Mutations in a minibinder against a bacterial DUF7716 domain-containing protein

The site on this bacterial DUF7716 domain-containing protein poses a mixed chemical problem. A loop presents backbone groups that need hydrogen-bond partners alongside nonpolar side chains that favor burial, while the neighboring helices are largely polar. A 63-residue minibinder has to accommodate both surfaces. All structures and effects on binding described here are computed, not measured.

Target sequence: MEEPELRKKYTLPEIIEIAIENKGNFNDVCLYTKNYTTFATVELVCYLDHYPKIKDDDTEVYPGFVVENSLELFFYGQQFEDVIASIENQNKEASIDDYIKALNFYFENDAFIIKNLR

Starting binder sequence: STITAYRIRRADAPPKPPPPPKDEPGLYIVEFEDEDGKTFVLEIDGSYREIREAIFEAIKELQ

Folding the sequences together gives this model.
């Protein structure tokens, strides 16, 4: 069983494969990235770390690693898993590119894509 | 028309909430979107997981 590690460097395909194999392991983590500028690709580097903490004045405090490395929140782990599950349900043989397209669609539209992904 | 996207949200949710808890019962809004951007809205009472699974089954019938 491949378990995702906090603060480890992953490519987006690697983290997608982990999510397919390890359902539920992303409930308490977020995906963070350094180089997201327009859309995600197979080369996007992701890190996992904890959710930000919300202080009494609604200030968000990100994990030290995230701040120190100037990372940005890419996905909440639950949202990421929901996108993966939706595509897997539509096509058990979906390619990594299909999952990446769906992640970009969700990021841009707050919606889950439906289409013939083959 | 062909349905090309969907969204699920709680009917009573405030804007931009924290990540939702898993499988919480309540009233949900499900929006489907077609290829022209037209939306179709349903109100469904249930848990998040039950509603998602129903959508998963419905999508399989479209394919």
């Amino acid at each position: 069983m491949e378990e995702p590690e906090l603060r480890k460097k992953y490519t987006l395909p690697e983290i997608i494969e982990i999510a397919i194999e390890n359902k539920g392991n992303f409930n308490d983590v977020c995906l963070y990235t350094k180089n997201y500028t327009t859309f995600a690709t197979v080369e996007l580097v992701c890190y996992l770390d904890h959710y930000p903490k919300i202080k009494d004045d609604d200030t968000e405090v990100y994990p030290g690693f995230v701040v120190e490395n100037s990372l940005e929140l890419f996905f909440y782990g639950q949202q990421f898993e929901d996108v993966i599950a939706s595509i897997e349900n539509q096509n058990k043989e979906a390619s990594i590119d299909d999952y990446i397209k769906a992640l970009n669609f969700y990021f841009e539209n707050d919606a889950f894509i439906i289409k013939n992904l083959r | 028309s062909t349905i090309t996207a969907y969204r699920i949200r709680r009917a009573d949710a405030p804007p931009k909430p924290p990540p939702p808890p898993k499988d919480e019962p309540g009233l949900y809004i499900v929006e489907f979107e077609d290829e022209d951007g037209k939306t179709f809205v349903l109100e469904i009472d249930g848990s998040y997981r039950e509603i998602r699974e129903a959508i998963f089954e419905a999508i399989k019938e479209l394919q």

In the starting model, the binder's first strand pairs with the target loop, T4 with target I114 and Y6 with target F112. The binder's helix meets target D82, A85, S86, N89 and Q90, and a proline-rich binder loop reaches target N27, Y51 and Y76. Mutations always refer to the binder. Each variant is made from and compared with the template, the best design so far.

P20L replaces a loop proline that only grazes target Q78. The modelled interface improves, and this variant becomes the template. L20 has no persistent contact with the target, so direct burial does not explain the gain. Removing the proline ring may let the loop settle into a more suitable shape.

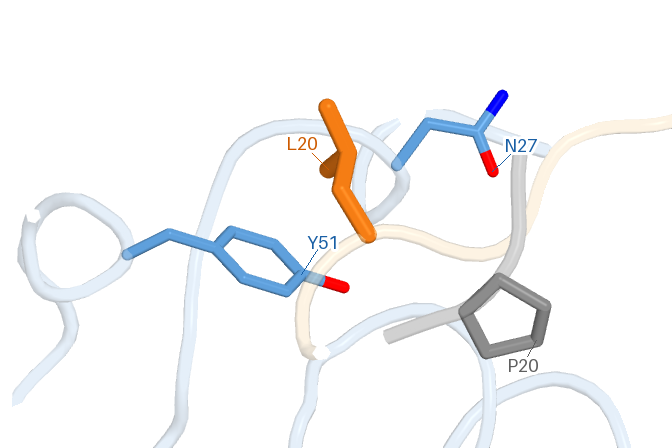
P20L near target N27 and Y51, with the old binder laid onto the new pose; the old side chain is gray, the new one orange and target residues blue. Throughout, dashed lines are the polar contacts of just the one model drawn; a bond that most other predictions lack is treated as absent in the text.

L62F enlarges a helix residue in marginal contact with target R118. The calculation shows essentially no difference, and the template is kept. F62 finds no lasting partner, so its added nonpolar surface apparently goes unused.

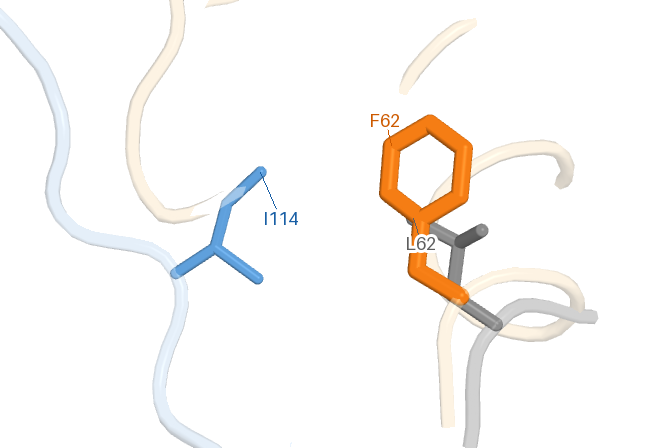
L62F, shown with target I114.

A5G/Q63E removes the strand methyl group resting on target F105 and puts a charge on the terminal residue, which hydrogen-bonds to the backbone of target K115. The variant is far inferior by the score and is dropped. No reliable binding arrangement emerges. Glycine could loosen the strand and give up nonpolar contact, while glutamate cannot donate a side-chain hydrogen bond, but the two effects cannot be separated.

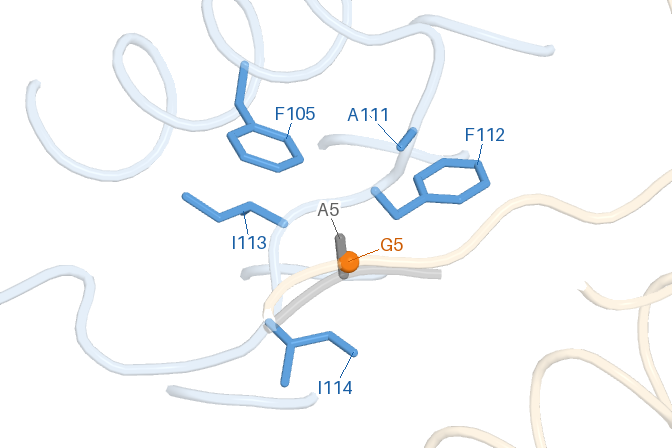
A5G beside target F105 and A111 to I114.

I3P/L62A changes a residue just ahead of the first strand, which brushes target I114, and shortens the leucine near target R118. The pair is disfavored by the calculation and is not kept. P3 still brushes target I114, A62 makes no regular contact, and binder F32 gains contact with target I114. Proline might constrain the entry to the strand, or alanine might weaken the binder's own packing.

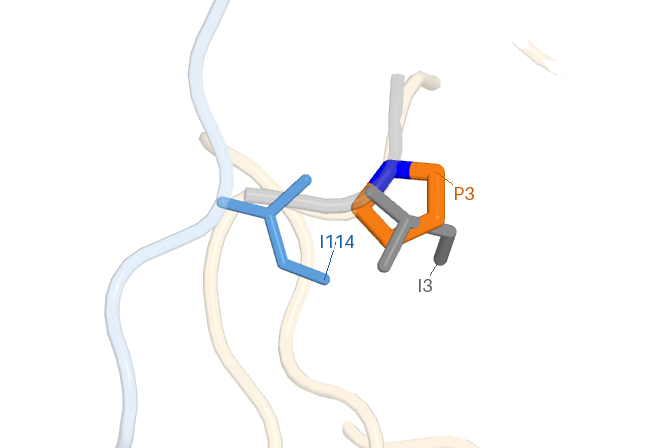
I3P next to target I114.

I3E alone puts an acid in place of the isoleucine at the edge of target I114. It comes out behind in the prediction, leaving the template unchanged. Yet E3 now lies against target F105 and I113, binder F32 meets target I114, and binder K60 and Q63 hydrogen-bond to target N89 and Q90, respectively. The added contacts do not account for the result; a carboxylate beside nonpolar groups may be costly to desolvate.

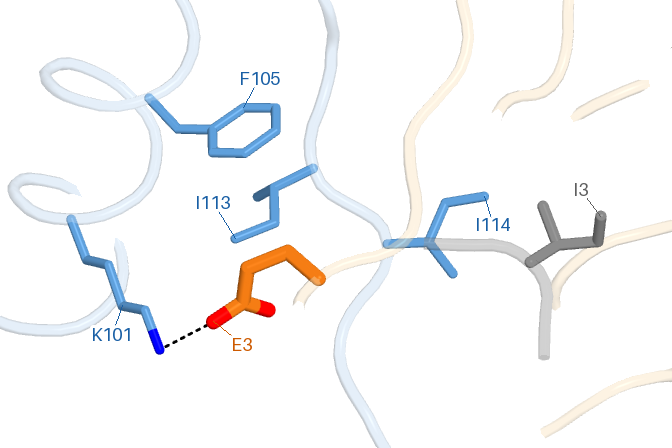
I3E with target K101, F105, I113 and I114, the old binder laid onto the new pose.

K22Q neutralizes a loop lysine that hydrogen-bonded to target N27 in the starting design but has no stable partner in the template. The variant is superior by the score and becomes the new template. Q22 makes only glancing contact with target Q78. A neutral amide may suit this polar margin better than an unpaired charge, though so light a contact offers little explanation.

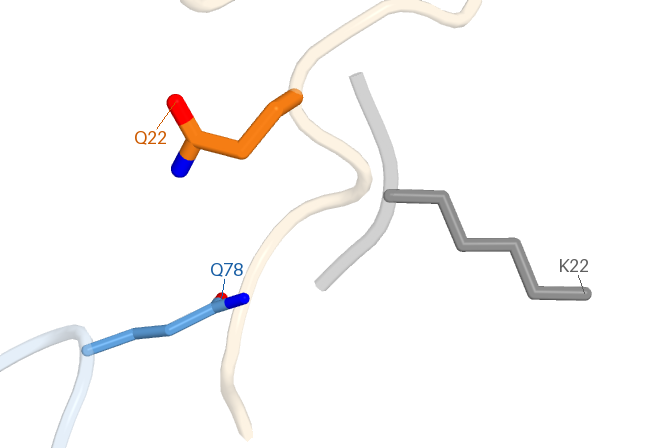
K22Q and target Q78, with the old binder laid onto the new pose.

I3V/A5D trims the isoleucine near target I114 and acidifies the alanine on target F105. The modelled interface deteriorates sharply, and both mutations are discarded. V3 keeps the light contact, while D5 sits against target F105 and A111. Binder R7 loses its contacts with target D110, and binder P19 replaces P18 on target Y76. A short acid in nonpolar surroundings is a plausible cause, although neither mutation is tested alone.

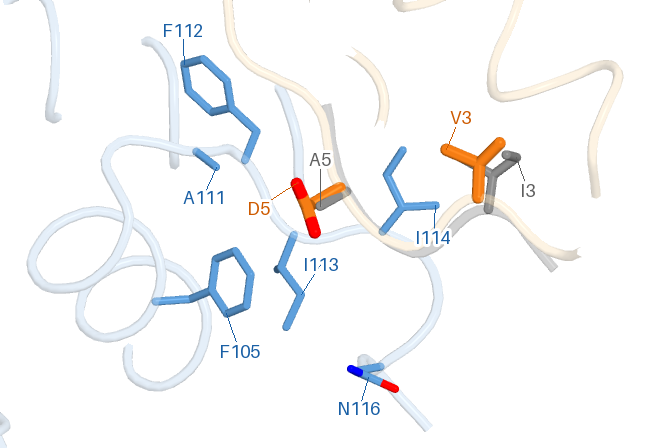
I3V/A5D with target F105, A111 to I114 and N116.

A5Y by itself places a phenol ring where the methyl group meets target F105. It is computed to be strongly unfavorable and is set aside. Y5 contacts both target F105 and A111, so a wider footprint is no advantage here. The ring may fit poorly beside the paired backbones, or its hydroxyl may lack a partner.

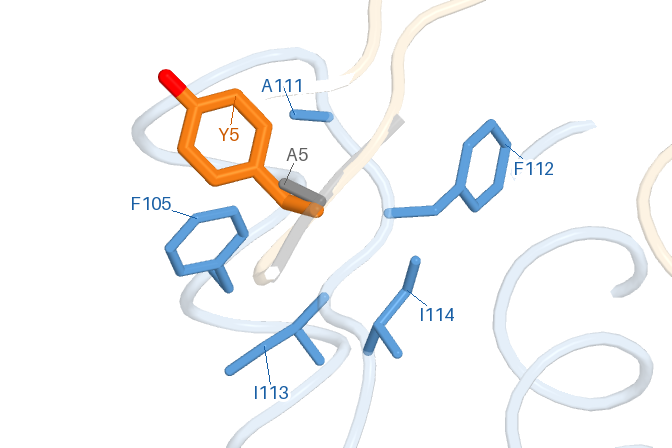
A5Y among target F105 and A111 to I114.

R7H/L62Y replaces the strand arginine that hydrogen-bonds to the backbones of target N109 and D110 and leans on target D110 and A111, together with a leucine that now has no consistent target contact. This variant falls far behind in the prediction and is not adopted. The complex cannot be modelled with confidence. Histidine lacks arginine's reach and most of its charge, and the similar L62F was neutral, so R7H is the likelier cause, though it is not isolated.

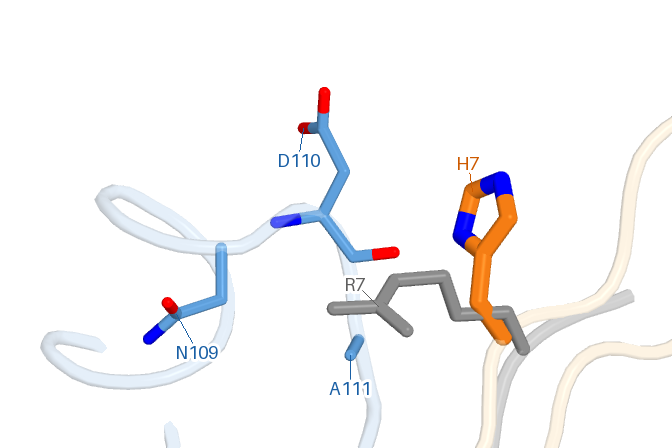
R7H facing target N109, D110 and A111.

S1G/L20P changes the first residue, which has no settled target contact, and restores proline where L20 now skims target Q78. The calculation disfavors the pair, so the template retains S1 and L20. G1 remains unengaged and P20 skims the same glutamine. The loss agrees with the earlier gain from P20L and again suggests an effect on loop shape, although glycine may contribute.

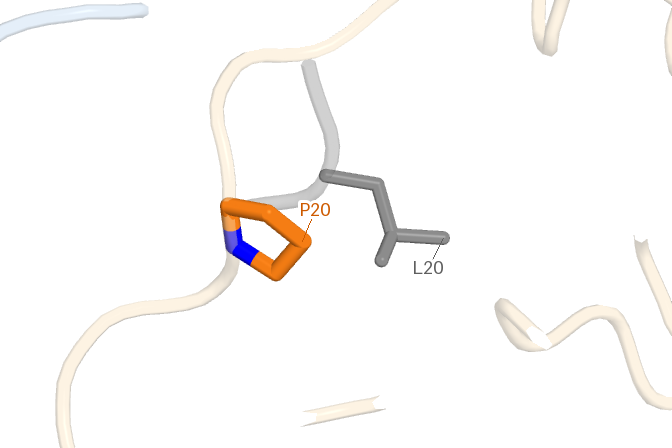
L20P, with the old binder laid onto the new pose and no target residue close enough to be drawn.

T4V swaps a hydroxyl for a methyl group on the strand residue whose backbone pairs with target I114. The result is about level by the score, and threonine stays. V4 preserves the backbone hydrogen bond, and binder P19 gains contact with target Y76. Both side chains are beta-branched and suit a strand, which probably matters more here than polarity.

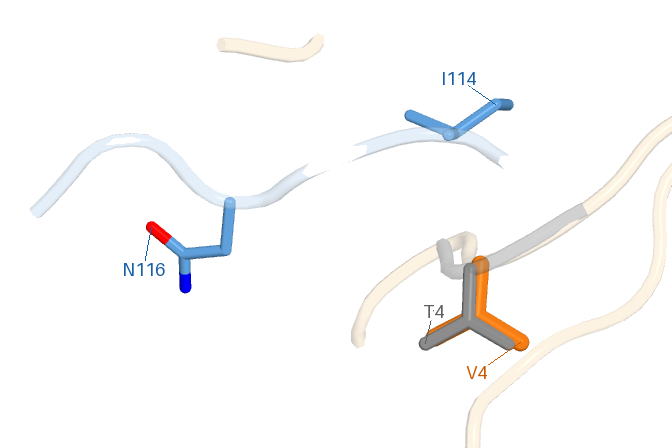
T4V alongside target I114 and N116.

A5L tests a larger aliphatic group at the contact with target F105. The modelled interface deteriorates, and alanine is retained. L5 touches target A111 as well as F105. Since leucine has neither charge nor hydroxyl, the loss suggests that shape matters at this position and that nonpolar character is not enough.

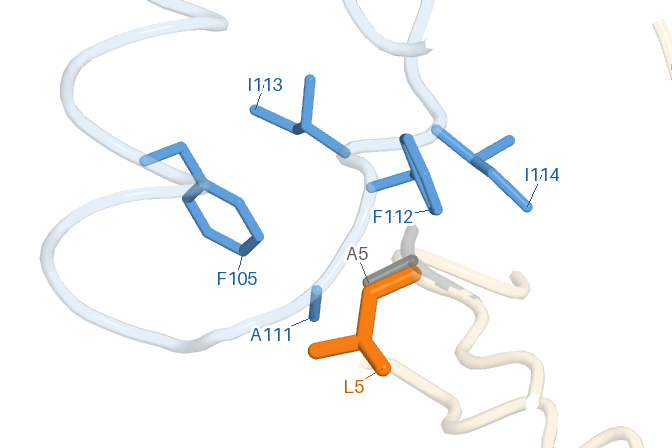
A5L against target F105 and A111 to I114.

K16R/I44L makes conservative changes in the binder's long loop and third strand, at residues with no sustained target contact. The pair is favored by the calculation and is carried forward as the template. Neither new side chain engages the target, but binder F32 gains contact with target I114, while binder R7 loses its hydrogen bond to the backbone of target D110. An indirect adjustment of the binder's fold is possible, and neither mutation can be credited alone.

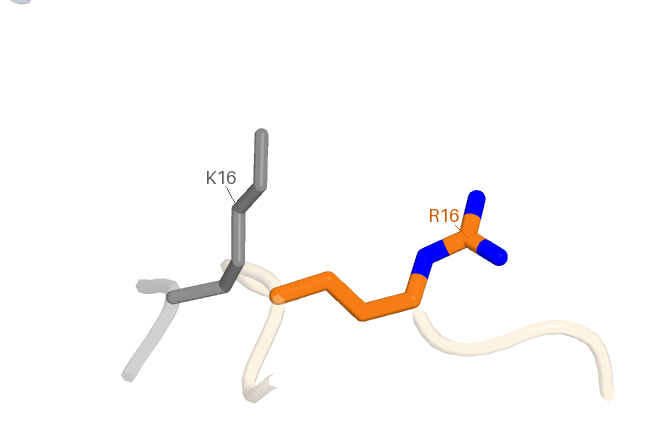
K16R, with no target residue near enough to be drawn.

R7P replaces the arginine that still hydrogen-bonds to the backbone of target N109 and lies along target D110 and A111. The variant is far inferior by the score and is dropped. The model finds no dependable placement for the binder. As with histidine, the long hydrogen-bond donor is gone, and proline probably also distorts the strand.

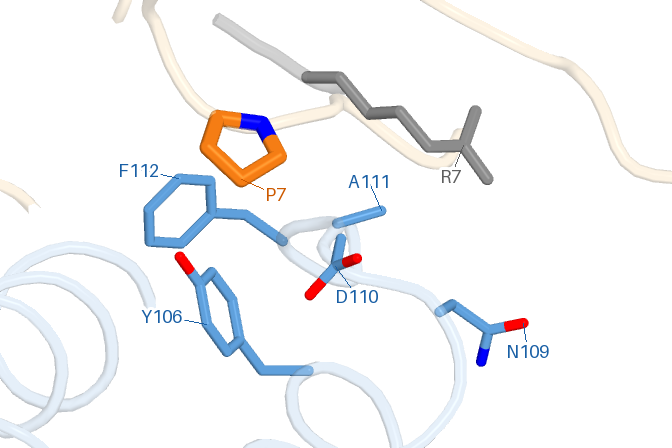
R7P with target Y106 and N109 to F112, the variant laid onto the earlier design's pose.

T2Y introduces an aromatic ring at a loop position resting against target N116. The modelled interface is effectively unchanged, and the template stands. Y2 makes only faint contact with that asparagine, suggesting that this peripheral position has little use for a ring.

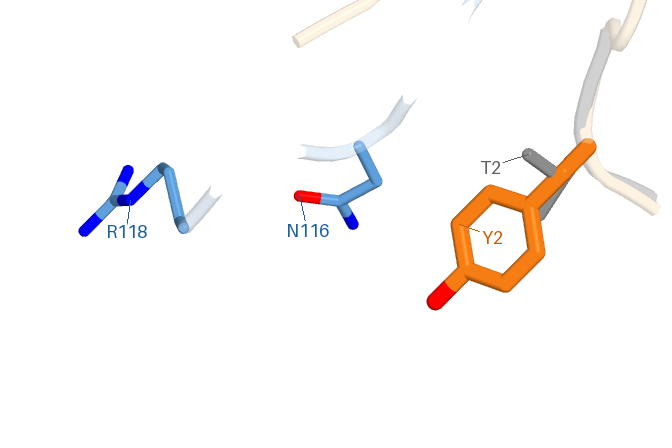
T2Y near target N116 and R118.

A5W substitutes the largest side chain for the alanine facing target F105. It is computed to be unfavorable and is not kept. W5 contacts target F105 and A111, binder R7 regains its bond to the backbone of target D110, and binder P19 meets target Y76, but binder F32 leaves target I114. The indole may shift the strand. Its penalty is smaller than tyrosine's, albeit on a later template, so size alone does not order the results.

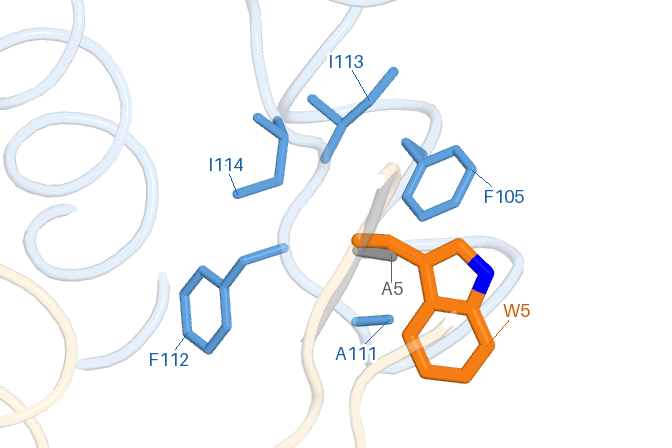
A5W with target F105 and A111 to I114.

A5K/L20F changes the same alanine on target F105, along with the leucine whose backbone now hydrogen-bonds to target Q78. The variant roughly ties in the prediction, so the template remains. K5 lies against target F105 and A111, and F20 adds side-chain contact with target Q78 while keeping the backbone bond. Binder R7, Q22 and Q63 gain hydrogen bonds to target D110, N27 and Q90, respectively, while binder R52 loses its backbone bond and close contact with target D82. Flexible lysine may fit where branched and aromatic groups do not, or F20 may offset a cost.

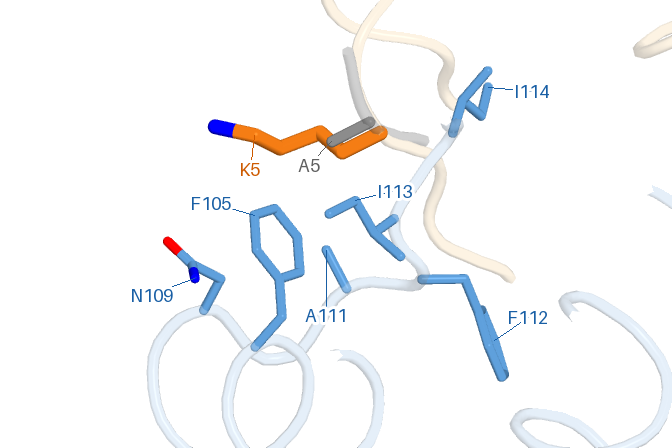
A5K with target F105, N109 and A111 to I114.

Q22S/Q63S shortens two glutamines, one lightly touching target Q78 and the other resting on target L117. The pair is inferior by the score and is discarded. Neither serine holds a target contact. Binder F32 leaves target I114 and binder R52 loosens its hold on target D82. A new salt bridge from binder R16 to target E60, and hydrogen bonds from binder R7 to target D110 and from the binder's F56 backbone to target N89, evidently do not compensate. Lost reach at either position could be responsible.

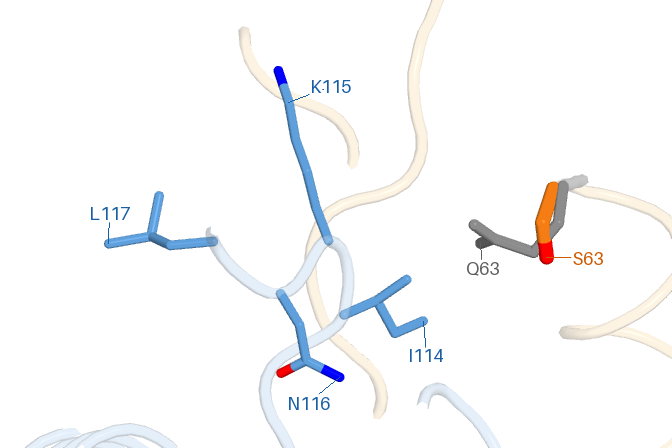
Q63S beside target I114, K115, N116 and L117.

The best design overall carries K16R/P20L/K22Q/I44L. It is far superior to the starting design by the score, and its interface is predicted with confidence.

Final binder sequence: STITAYRIRRADAPPRPPPLPQDEPGLYIVEFEDEDGKTFVLELDGSYREIREAIFEAIKELQ

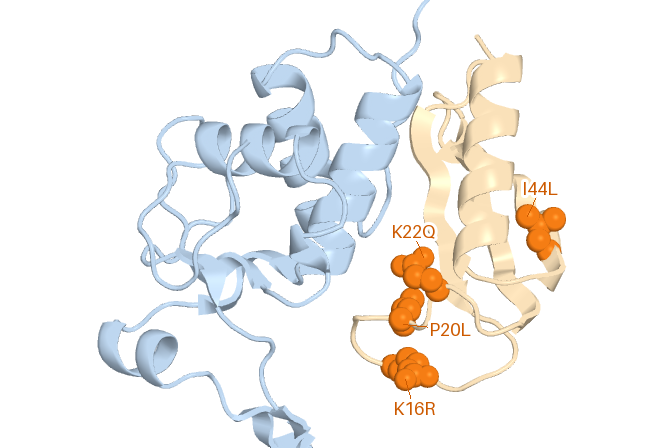
The final complex, with the target pale blue, the binder pale orange and side chains that differ from the start as orange spheres.

Against this target, the predictions favor an intact binder strand paired with target F112 and I114. Binder position 4 accepts threonine or valine, and position 5 does best with alanine against target F105. Position 7 appears to need arginine's long hydrogen-bond donor near target N109 and D110.

The remaining core contacts were not mutated, so their roles are inferred from the models. Binder Y6 supplies an aromatic ring and a hydrogen bond to target S86, and joins nonpolar F32 and I59 around target I114. Binder Y48 and R52 offer a hydroxyl and a positive charge to target D82, F56 covers target S86 and N89, and P18 and P19 rest on target Y76 and Y51.

At the margins, the calculation prefers leucine to proline at binder position 20 and glutamine to lysine at 22, and it favors R16 and L44 as a pair. It disfavors leucine or aromatic rings at 5, glutamate at 3 and proline at 7. Glycine or aspartate at 5, histidine at 7 and replacements for Q63 are also suspect, though tested only in combinations. Added contacts alone are a poor guide to predicted binding, since the gains here come from residues that touch the target lightly or not at all.